Side-chain recognition between a minibinder and an arginine phosphatase

A surface that mixes hydrophobic side chains with charged and hydrogen-bonding groups poses a double problem: a binder must cover the nonpolar parts while compensating any polar group it strips of water. The target here, the low molecular weight protein arginine phosphatase from Proteinivorax, presented such a surface, much of it on loops.

Target sequence: MILLVCTGNTCRSPLAAAYLDSITGEDVQVLSAGLMAFDDMPASEYSKKVAEEAGLDISKHKSKQVTQNLVKSAGLILTMTKAHKNTLLNTFPESKGKVYTLKEHSMLYNKDKRTSKSYDITDPFGRTKEEYMECFQEIKESLQHLGKK

The starting design was a 67-residue, three-helix minibinder that met the target mainly through helices 2 and 3.

Starting sequence: ARRLRRLVEEMERVGKRQGSKEFLRLARQGQRLLDNFFRHNKDPEDIAEITGEAAKQAEAILRYYLQ

Co-folded model of the target and the binder:
């Protein structure tokens, strides 16, 4: 199981999970959760819109707080920022060795990238639809290496 | 962090005033999330980022349910 994590599980991680699920096989389980999430909230309106424009449906998404069981069940945990990664490691020390930011993980599989660090995927909440689209584009670029051929 | 605490306290006040079990549930979840977060996380920059992002969402929840 691959777990996508952001803070609230309403903007970034539902988009990331929907995209990753669309490019992986049926034997790959993809879930998302938040580090400080109120349970049972819908995905943000702009996240639903940008997903829909890409042919993805997150209209039934309900937010959830990350739990120890989710962390233990995950084989790979992908976060949007380094602060998210640090928070997971501090809260769930058992996640050591399987937690990466999206961009960090992507760089392990892209030898043409020479910079030691990519930018975090910044929270688009409260911003324009164009900023949500840019955020989604960064997410897709950082996950493409995990898709099947 | 102070803004997120204030927003969670407001959820509790509104929940009690209106008799809203949903707001009271959200307020108690918010309190537990804050307590657990600070128990494990001490880096000021990480704290500012995570609690700031959570505060934006808490504010949106308050506005959505108060309309």

Every structure was predicted, and every judgment of binding was drawn from those predictions, with nothing measured. Each variant carried mutations in the incumbent, the best binder design up to that point.

1. The mutation I50D placed a carboxylate on helix 3, where Ile50 had rested against the target's Met36, Ala83 and His84. The variant scored far below the starting design and was discarded. No reliable binding arrangement emerged, probably because burying a charge in this largely nonpolar patch cost too much in lost hydration.

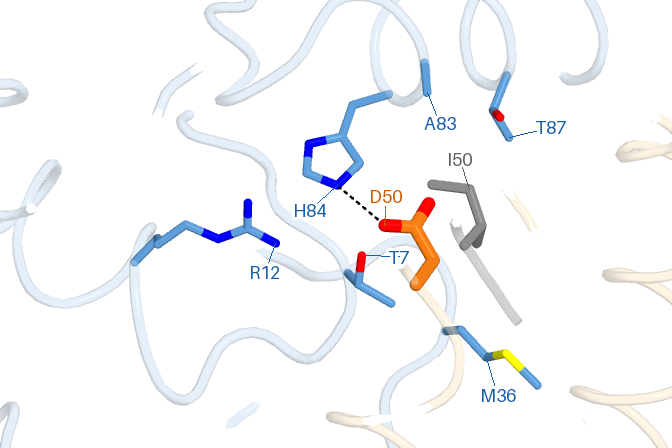
Binder mutation I50D, with the old side chain in gray, the new one in orange, and target residues including Met36, Ala83 and His84 in blue. Only one of the repeated predictions is pictured each time, with dashes for its possible hydrogen bonds; only those that persist from model to model count as bonds in the text.

2. E22D, N41L, K56R and A60L were made together. Binder Asn41 had lain against the target's Thr87 and hydrogen-bonded to its Asn90, and binder Lys56 had leaned on target Phe125; Glu22 and Ala60 had only grazed the target's Met41 and Phe125, respectively. The combination was predicted to impair binding and was dropped. Arg56 formed a salt bridge with target Asp123 and Leu60 reached target Phe125, but Leu41 could not keep the hydrogen bond, and binder Leu34 lost contact with target Met36. The losses may have outweighed the gains.

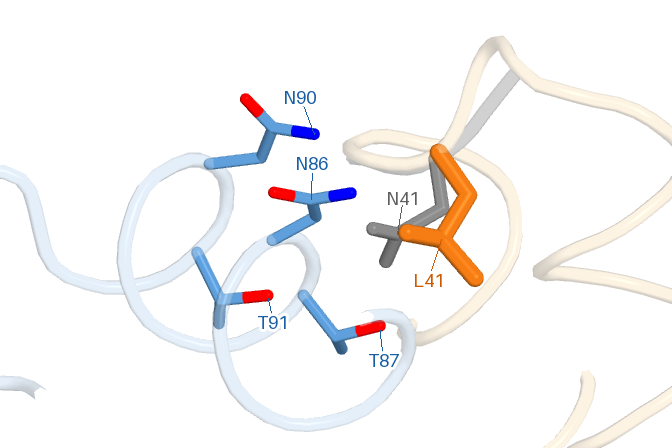
Binder mutation N41L beside the target's Asn86, Thr87, Asn90 and Thr91.

3. A54V enlarged a helix 3 alanine that sat against the target's Met36. This variant ranked worse, so alanine stayed. Valine kept that contact, but binder Ala58, a turn away, no longer met target Phe38. The branched side chain may have wedged apart closely fitted surfaces.

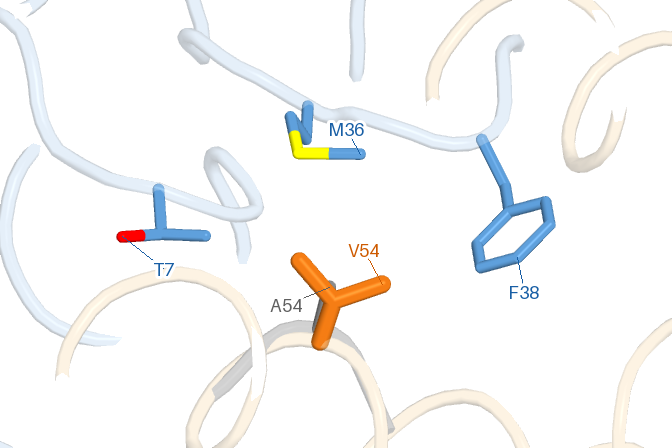
Binder mutation A54V with the target's Thr7, Met36 and Phe38.

4. One variant combined R25Q, Q29D, E53N and K56L. Binder Arg25 had brushed target Asp39, while Gln29 had hydrogen-bonded to that residue and to the backbone of target Ala37. Binder Glu53 had paired with the target's Arg12 and hydrogen-bonded to its Thr7 and His84, and Lys56 had touched target Phe125. The set was predicted to be strongly deleterious and was rejected. The binder could not be placed with confidence. Removing a salt bridge and setting an acid beside target Asp39 were both plausible causes.

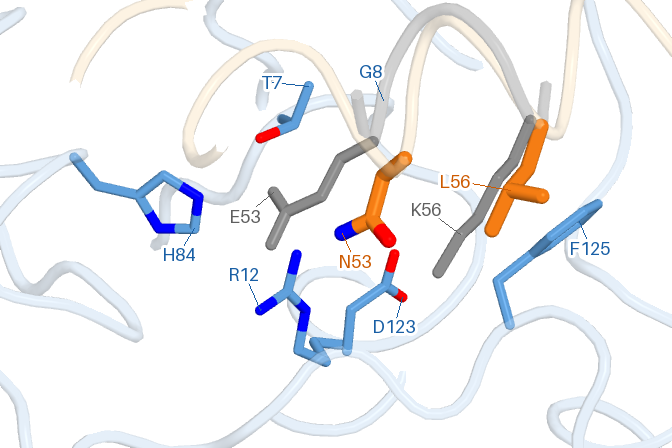
Binder mutations E53N and K56L, laid onto the incumbent's pose near the target's Thr7, Arg12, His84 and Phe125.

5. L33N substituted an amide for a helix 2 leucine that contacted the target's Met36 and Gln65. It was predicted to improve binding, and the variant became the incumbent. Asn33 hydrogen-bonded to the target's Gln65 and to its Ala37 backbone. At this border between nonpolar and polar surface, asparagine apparently satisfied groups that leucine could only cover.

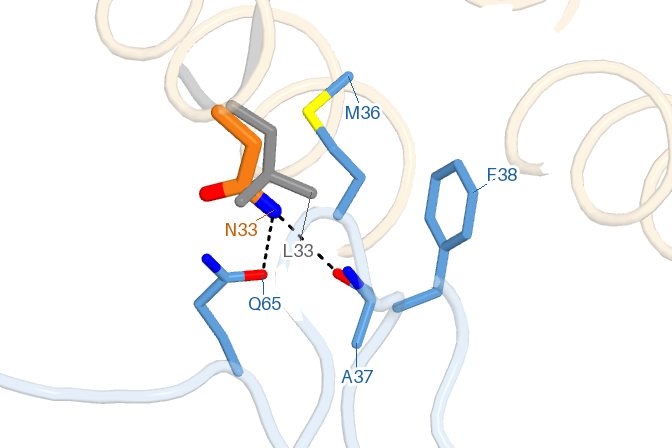
Binder mutation L33N among the target's Met36, Ala37, Phe38 and Gln65.

6. E49Q removed the charge from Glu49, which hydrogen-bonded to the target's Thr81, touched its Ala83 and lay near its like-charged Asp120. The change was predicted to be neutral and was not retained. Gln49 preserved the hydrogen bond and packing, and binder Arg25 gained a salt bridge to target Asp40. The repulsion between the acids had presumably cost little.

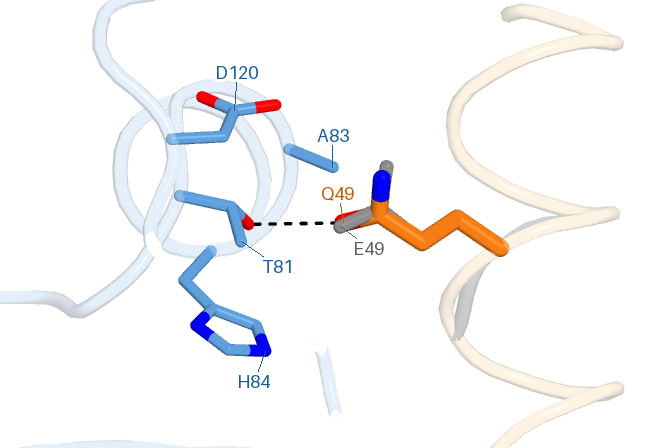
Binder mutation E49Q with the target's Thr81, Ala83 and Asp120.

7. L26K and E49F altered a helix 2 leucine lying on the target's Phe38 and Met41, and the glutamate bonded to its Thr81. The pair scored below the incumbent and was set aside. Lys26 reached the backbone of target Asp39 but left target Phe38, and Phe49 kept its packing without the hydrogen bond. Binder Gln29 also lost its hold on the target's Ala37 and Phe38. Either mutation could have been responsible.

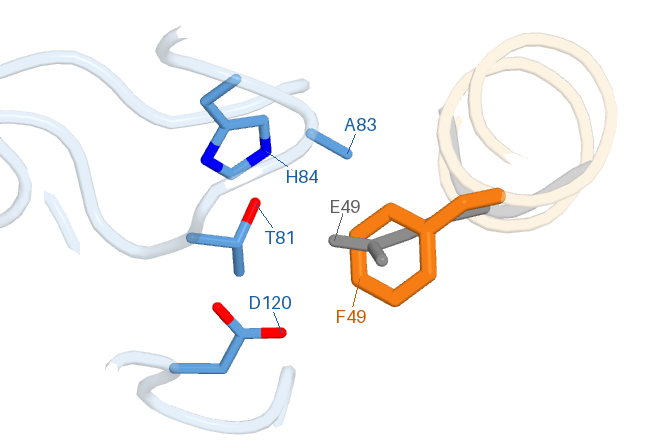
Binder mutation E49F with the target's Thr81, Ala83, His84 and Asp120.

8. K56R, now on its own, replaced the lysine resting on the target's Phe125. The variant ranked about level with the incumbent, which stayed. Arginine kept the ring contact and added a salt bridge to target Asp123, while binder Gln57 traded a hydrogen bond with target Thr10 for contact with target Phe38. The gains and losses may simply have cancelled.

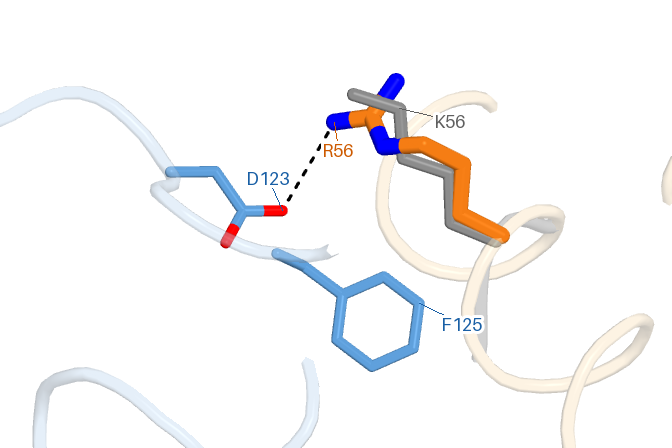
Binder mutation K56R beside the target's Asp123 and Phe125.

9. Q29K, L34V, F37Y and A54F came together. Binder Gln29 had hydrogen-bonded to the target's Ala37 and Asp39, while binder Leu34, Phe37 and Ala54 had surrounded target Met36. These mutations were expected to hurt binding, and none was kept. Lys29 formed a salt bridge with target Asp39 in place of the amide's hydrogen bonds, Val34 scarcely reached target Met36, and binder Asn33 lost its bond to target Gln65. Both new aromatic rings met target Met36, but seemingly did not compensate.

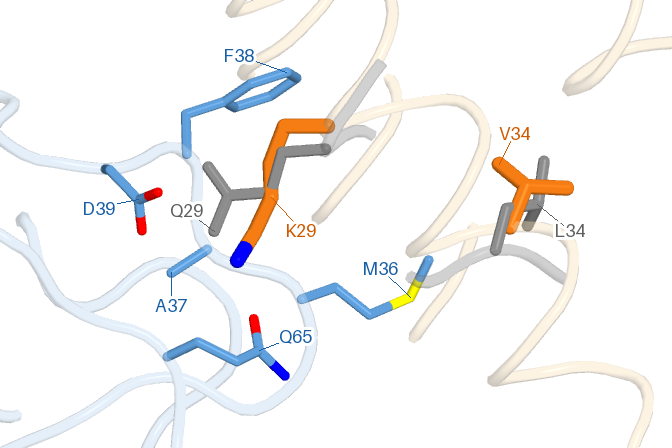
Binder mutations Q29K and L34V near the target's Met36, Ala37, Asp39 and Gln65.

10. G15A in helix 1 and D35R in helix 2 changed residues that had no lasting contact with the target. The variant scored far above the incumbent and replaced it. Neither new side chain engaged the target steadily, so contacts did not explain the gain. Alanine may have stabilized its helix, or the charge reversal may have suited the site's acidic residues at long range; the two mutations were not tested apart.

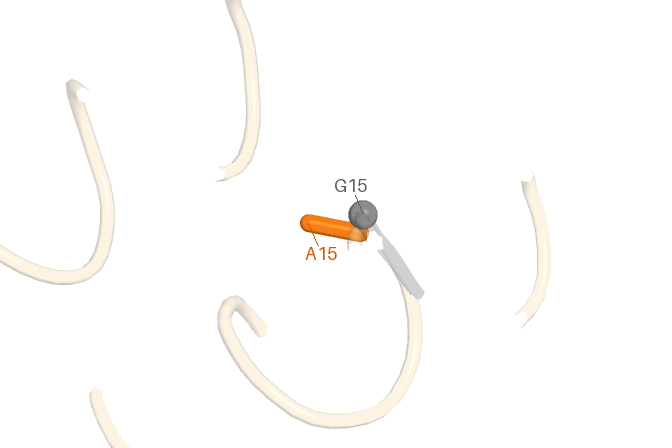
Binder mutation G15A, with no target residue near enough to be drawn.

11. E53L put a hydrocarbon in place of the glutamate that bonded to the target's Arg12, Thr7 and His84 while lying close to its acidic Asp123. The mutation was predicted to be deleterious, and glutamate remained. Leu53 still touched the target's Thr7 and Asp123, but the salt bridge and hydrogen bonds were gone, and binder Ile50 parted from target His84. That polar network was probably worth more than relief from the neighboring negative charge.

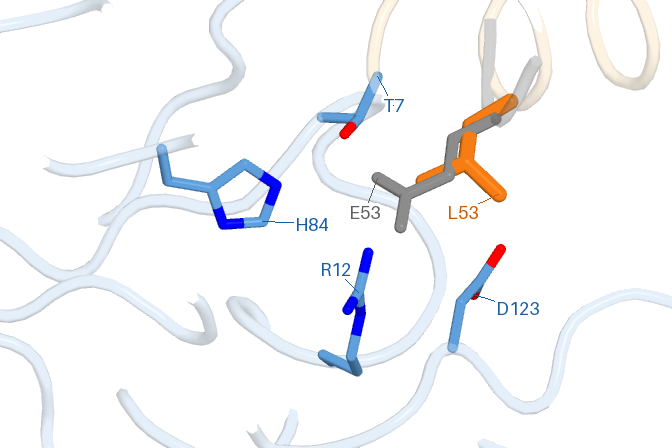
Binder mutation E53L among the target's Thr7, Arg12, His84 and Asp123.

12. N33D, D46E, E53G and A58E were introduced at once. Binder Asn33 had bonded to the target's Ala37 backbone and Gln65, Asp46 to target Asn86, and Glu53 to the groups around target Arg12; Ala58 had abutted target Phe38. The variant ranked far worse and was abandoned. With no dependable model of the complex, the cause remained uncertain, although loss of the Glu53 side chain and a new charge against an aromatic ring were likely contributors.

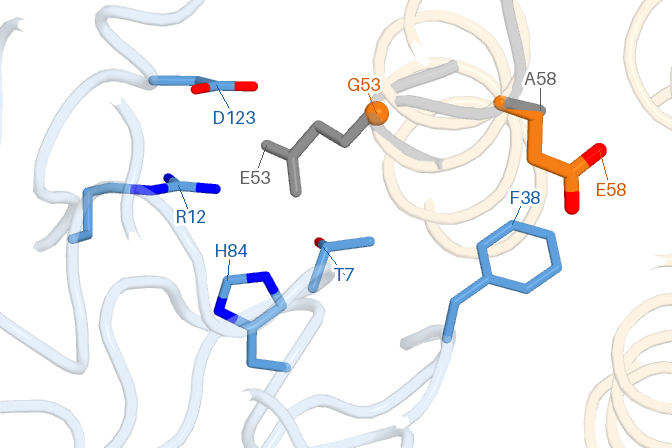
Binder mutations E53G and A58E with the target's Thr7, Arg12, Phe38 and His84.

13. Q31M exchanged a helix 2 glutamine that made no persistent contact with the target. Predicted binding was essentially unchanged, and the incumbent stood. Methionine likewise found no steady partner, as would be expected outside the interface.

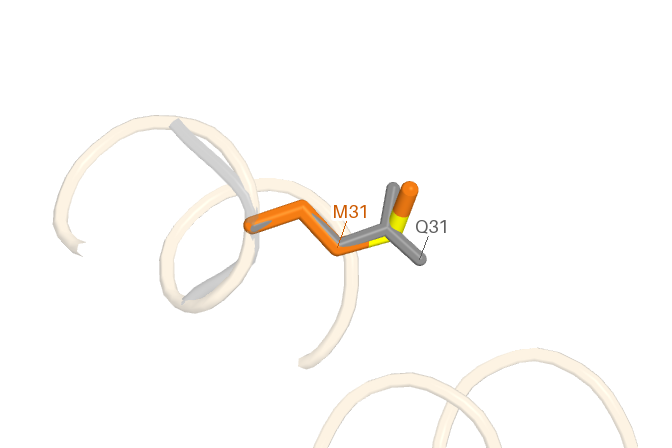
Binder mutation Q31M, with no target residue within drawing range.

14. L34N, I50Y, E53G and A58V spanned helices 2 and 3. Binder Leu34 and Ile50 had flanked target Met36, Glu53 had paired with target Arg12, and Ala58 had met target Phe38. The group was predicted to impair binding severely and was discarded. Tyr50 kept the target's Met36 but lost its Ala83 and His84, Asn34 and Gly53 made only glancing contact, and Val58 stayed on target Phe38. Eroding nonpolar packing and the polar network together probably accounted for the size of the drop.

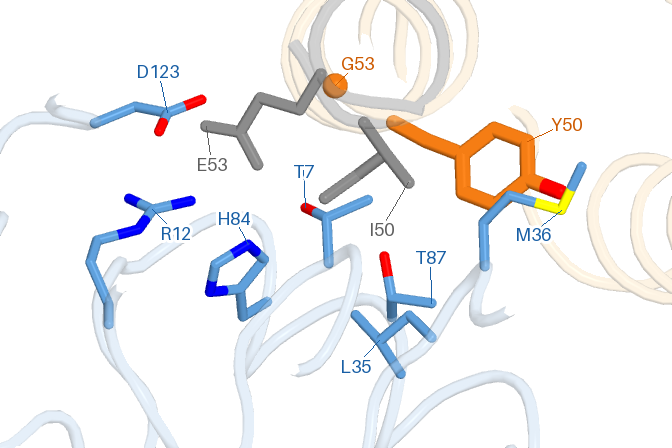
Binder mutations I50Y and E53G near the target's Thr7, Arg12, Met36 and His84.

15. A1S, V8I, F37L and I50L were combined. Binder Ala1 and Val8 had lacked stable target contacts, whereas Phe37 had touched the target's Met36 and Thr87, and Ile50 its Met36, Ala83 and His84. The variant ranked better, and all four mutations were carried forward. Leu50 kept the isoleucine's partners and also reached the target's Thr7 and Leu35. Leu37 retained only target Met36, and binder Glu53 lost its hydrogen bond to target His84. A fuller fit at position 50 was a reasonable explanation, though no variant isolated it.

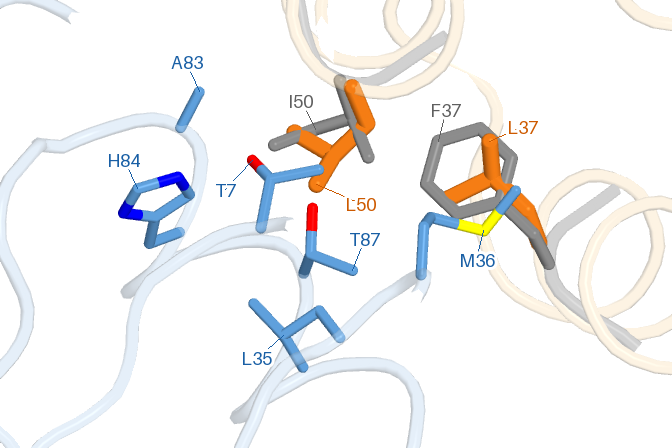
Binder mutations I50L and F37L among the target's Thr7, Leu35, Met36, Ala83, His84 and Thr87.

16. Q29K and H40Q replaced the glutamine bonded to the target's Ala37 and Asp39, and a histidine lying against its Thr91. The variant scored below the incumbent and was not adopted. Gln40 kept the histidine's contact, and binder Glu53 regained its bond to target His84. Lys29, however, again traded hydrogen bonds for a salt bridge with target Asp39, and binder Arg25, Asn33 and Leu34 lost links to the target's Asp40, Gln65 and Met36, respectively. This pattern implicated the lysine, although Q29K was never tried alone.

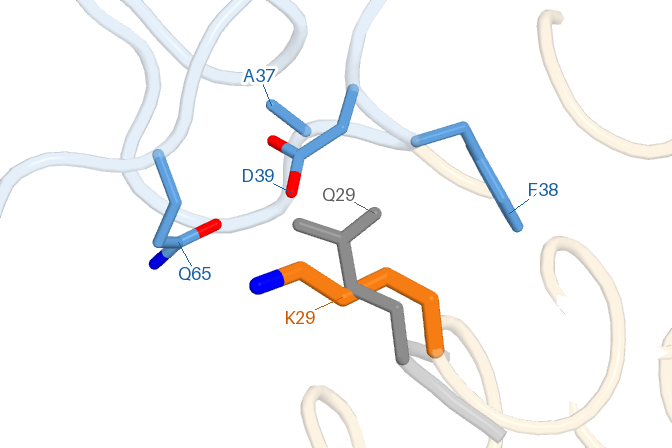
Binder mutation Q29K beside the target's Ala37, Phe38, Asp39 and Gln65.

The best design overall was variant 15, which carried A1S, V8I, G15A, L33N, D35R, F37L and I50L. It ranked far better than the starting design, and its interface was predicted with confidence.

Final sequence: SRRLRRLIEEMERVAKRQGSKEFLRLARQGQRNLRNLFRHNKDPEDIAELTGEAAKQAEAILRYYLQ

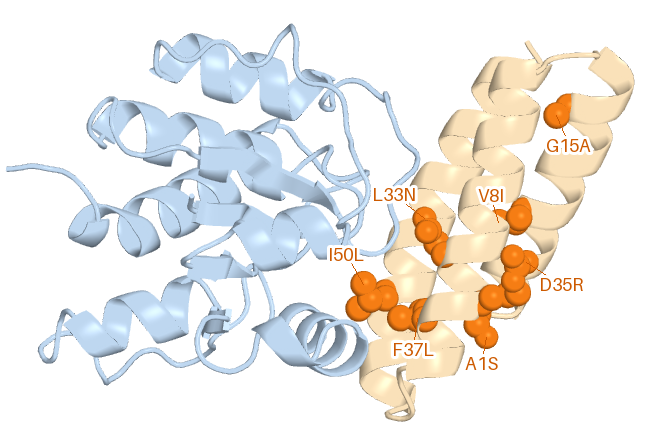
The whole final complex, with the target in pale blue, the binder in pale orange and the side chains that differ from the start as orange spheres.

The predictions favored a close nonpolar fit around the target's Met36 and Phe38. Binder Leu34, Leu37, Leu50 and Ala54 enclosed the methionine, while binder Met11, Leu26, Ala58 and Ile61 covered the ring. Position 50 suited an aliphatic side chain, and position 54 a small one. Away from the contact surface, binder Ala15 and Arg35 were strongly favored as a pair.

Around this core, the models preferred matched polar groups: glutamate at binder position 53 for the target's Arg12 and Thr7, and neutral amides at positions 29 and 33 for the target's loop backbone, Asp39 and Gln65. Added salt bridges did not by themselves improve predicted binding. The changes to avoid were aspartate at binder position 50, extra bulk at 54 and loss of the carboxylate at 53, along with, on the weaker evidence of combined mutations, charges at 26, 29, 33 or 58 and a smaller or polar side chain at 34.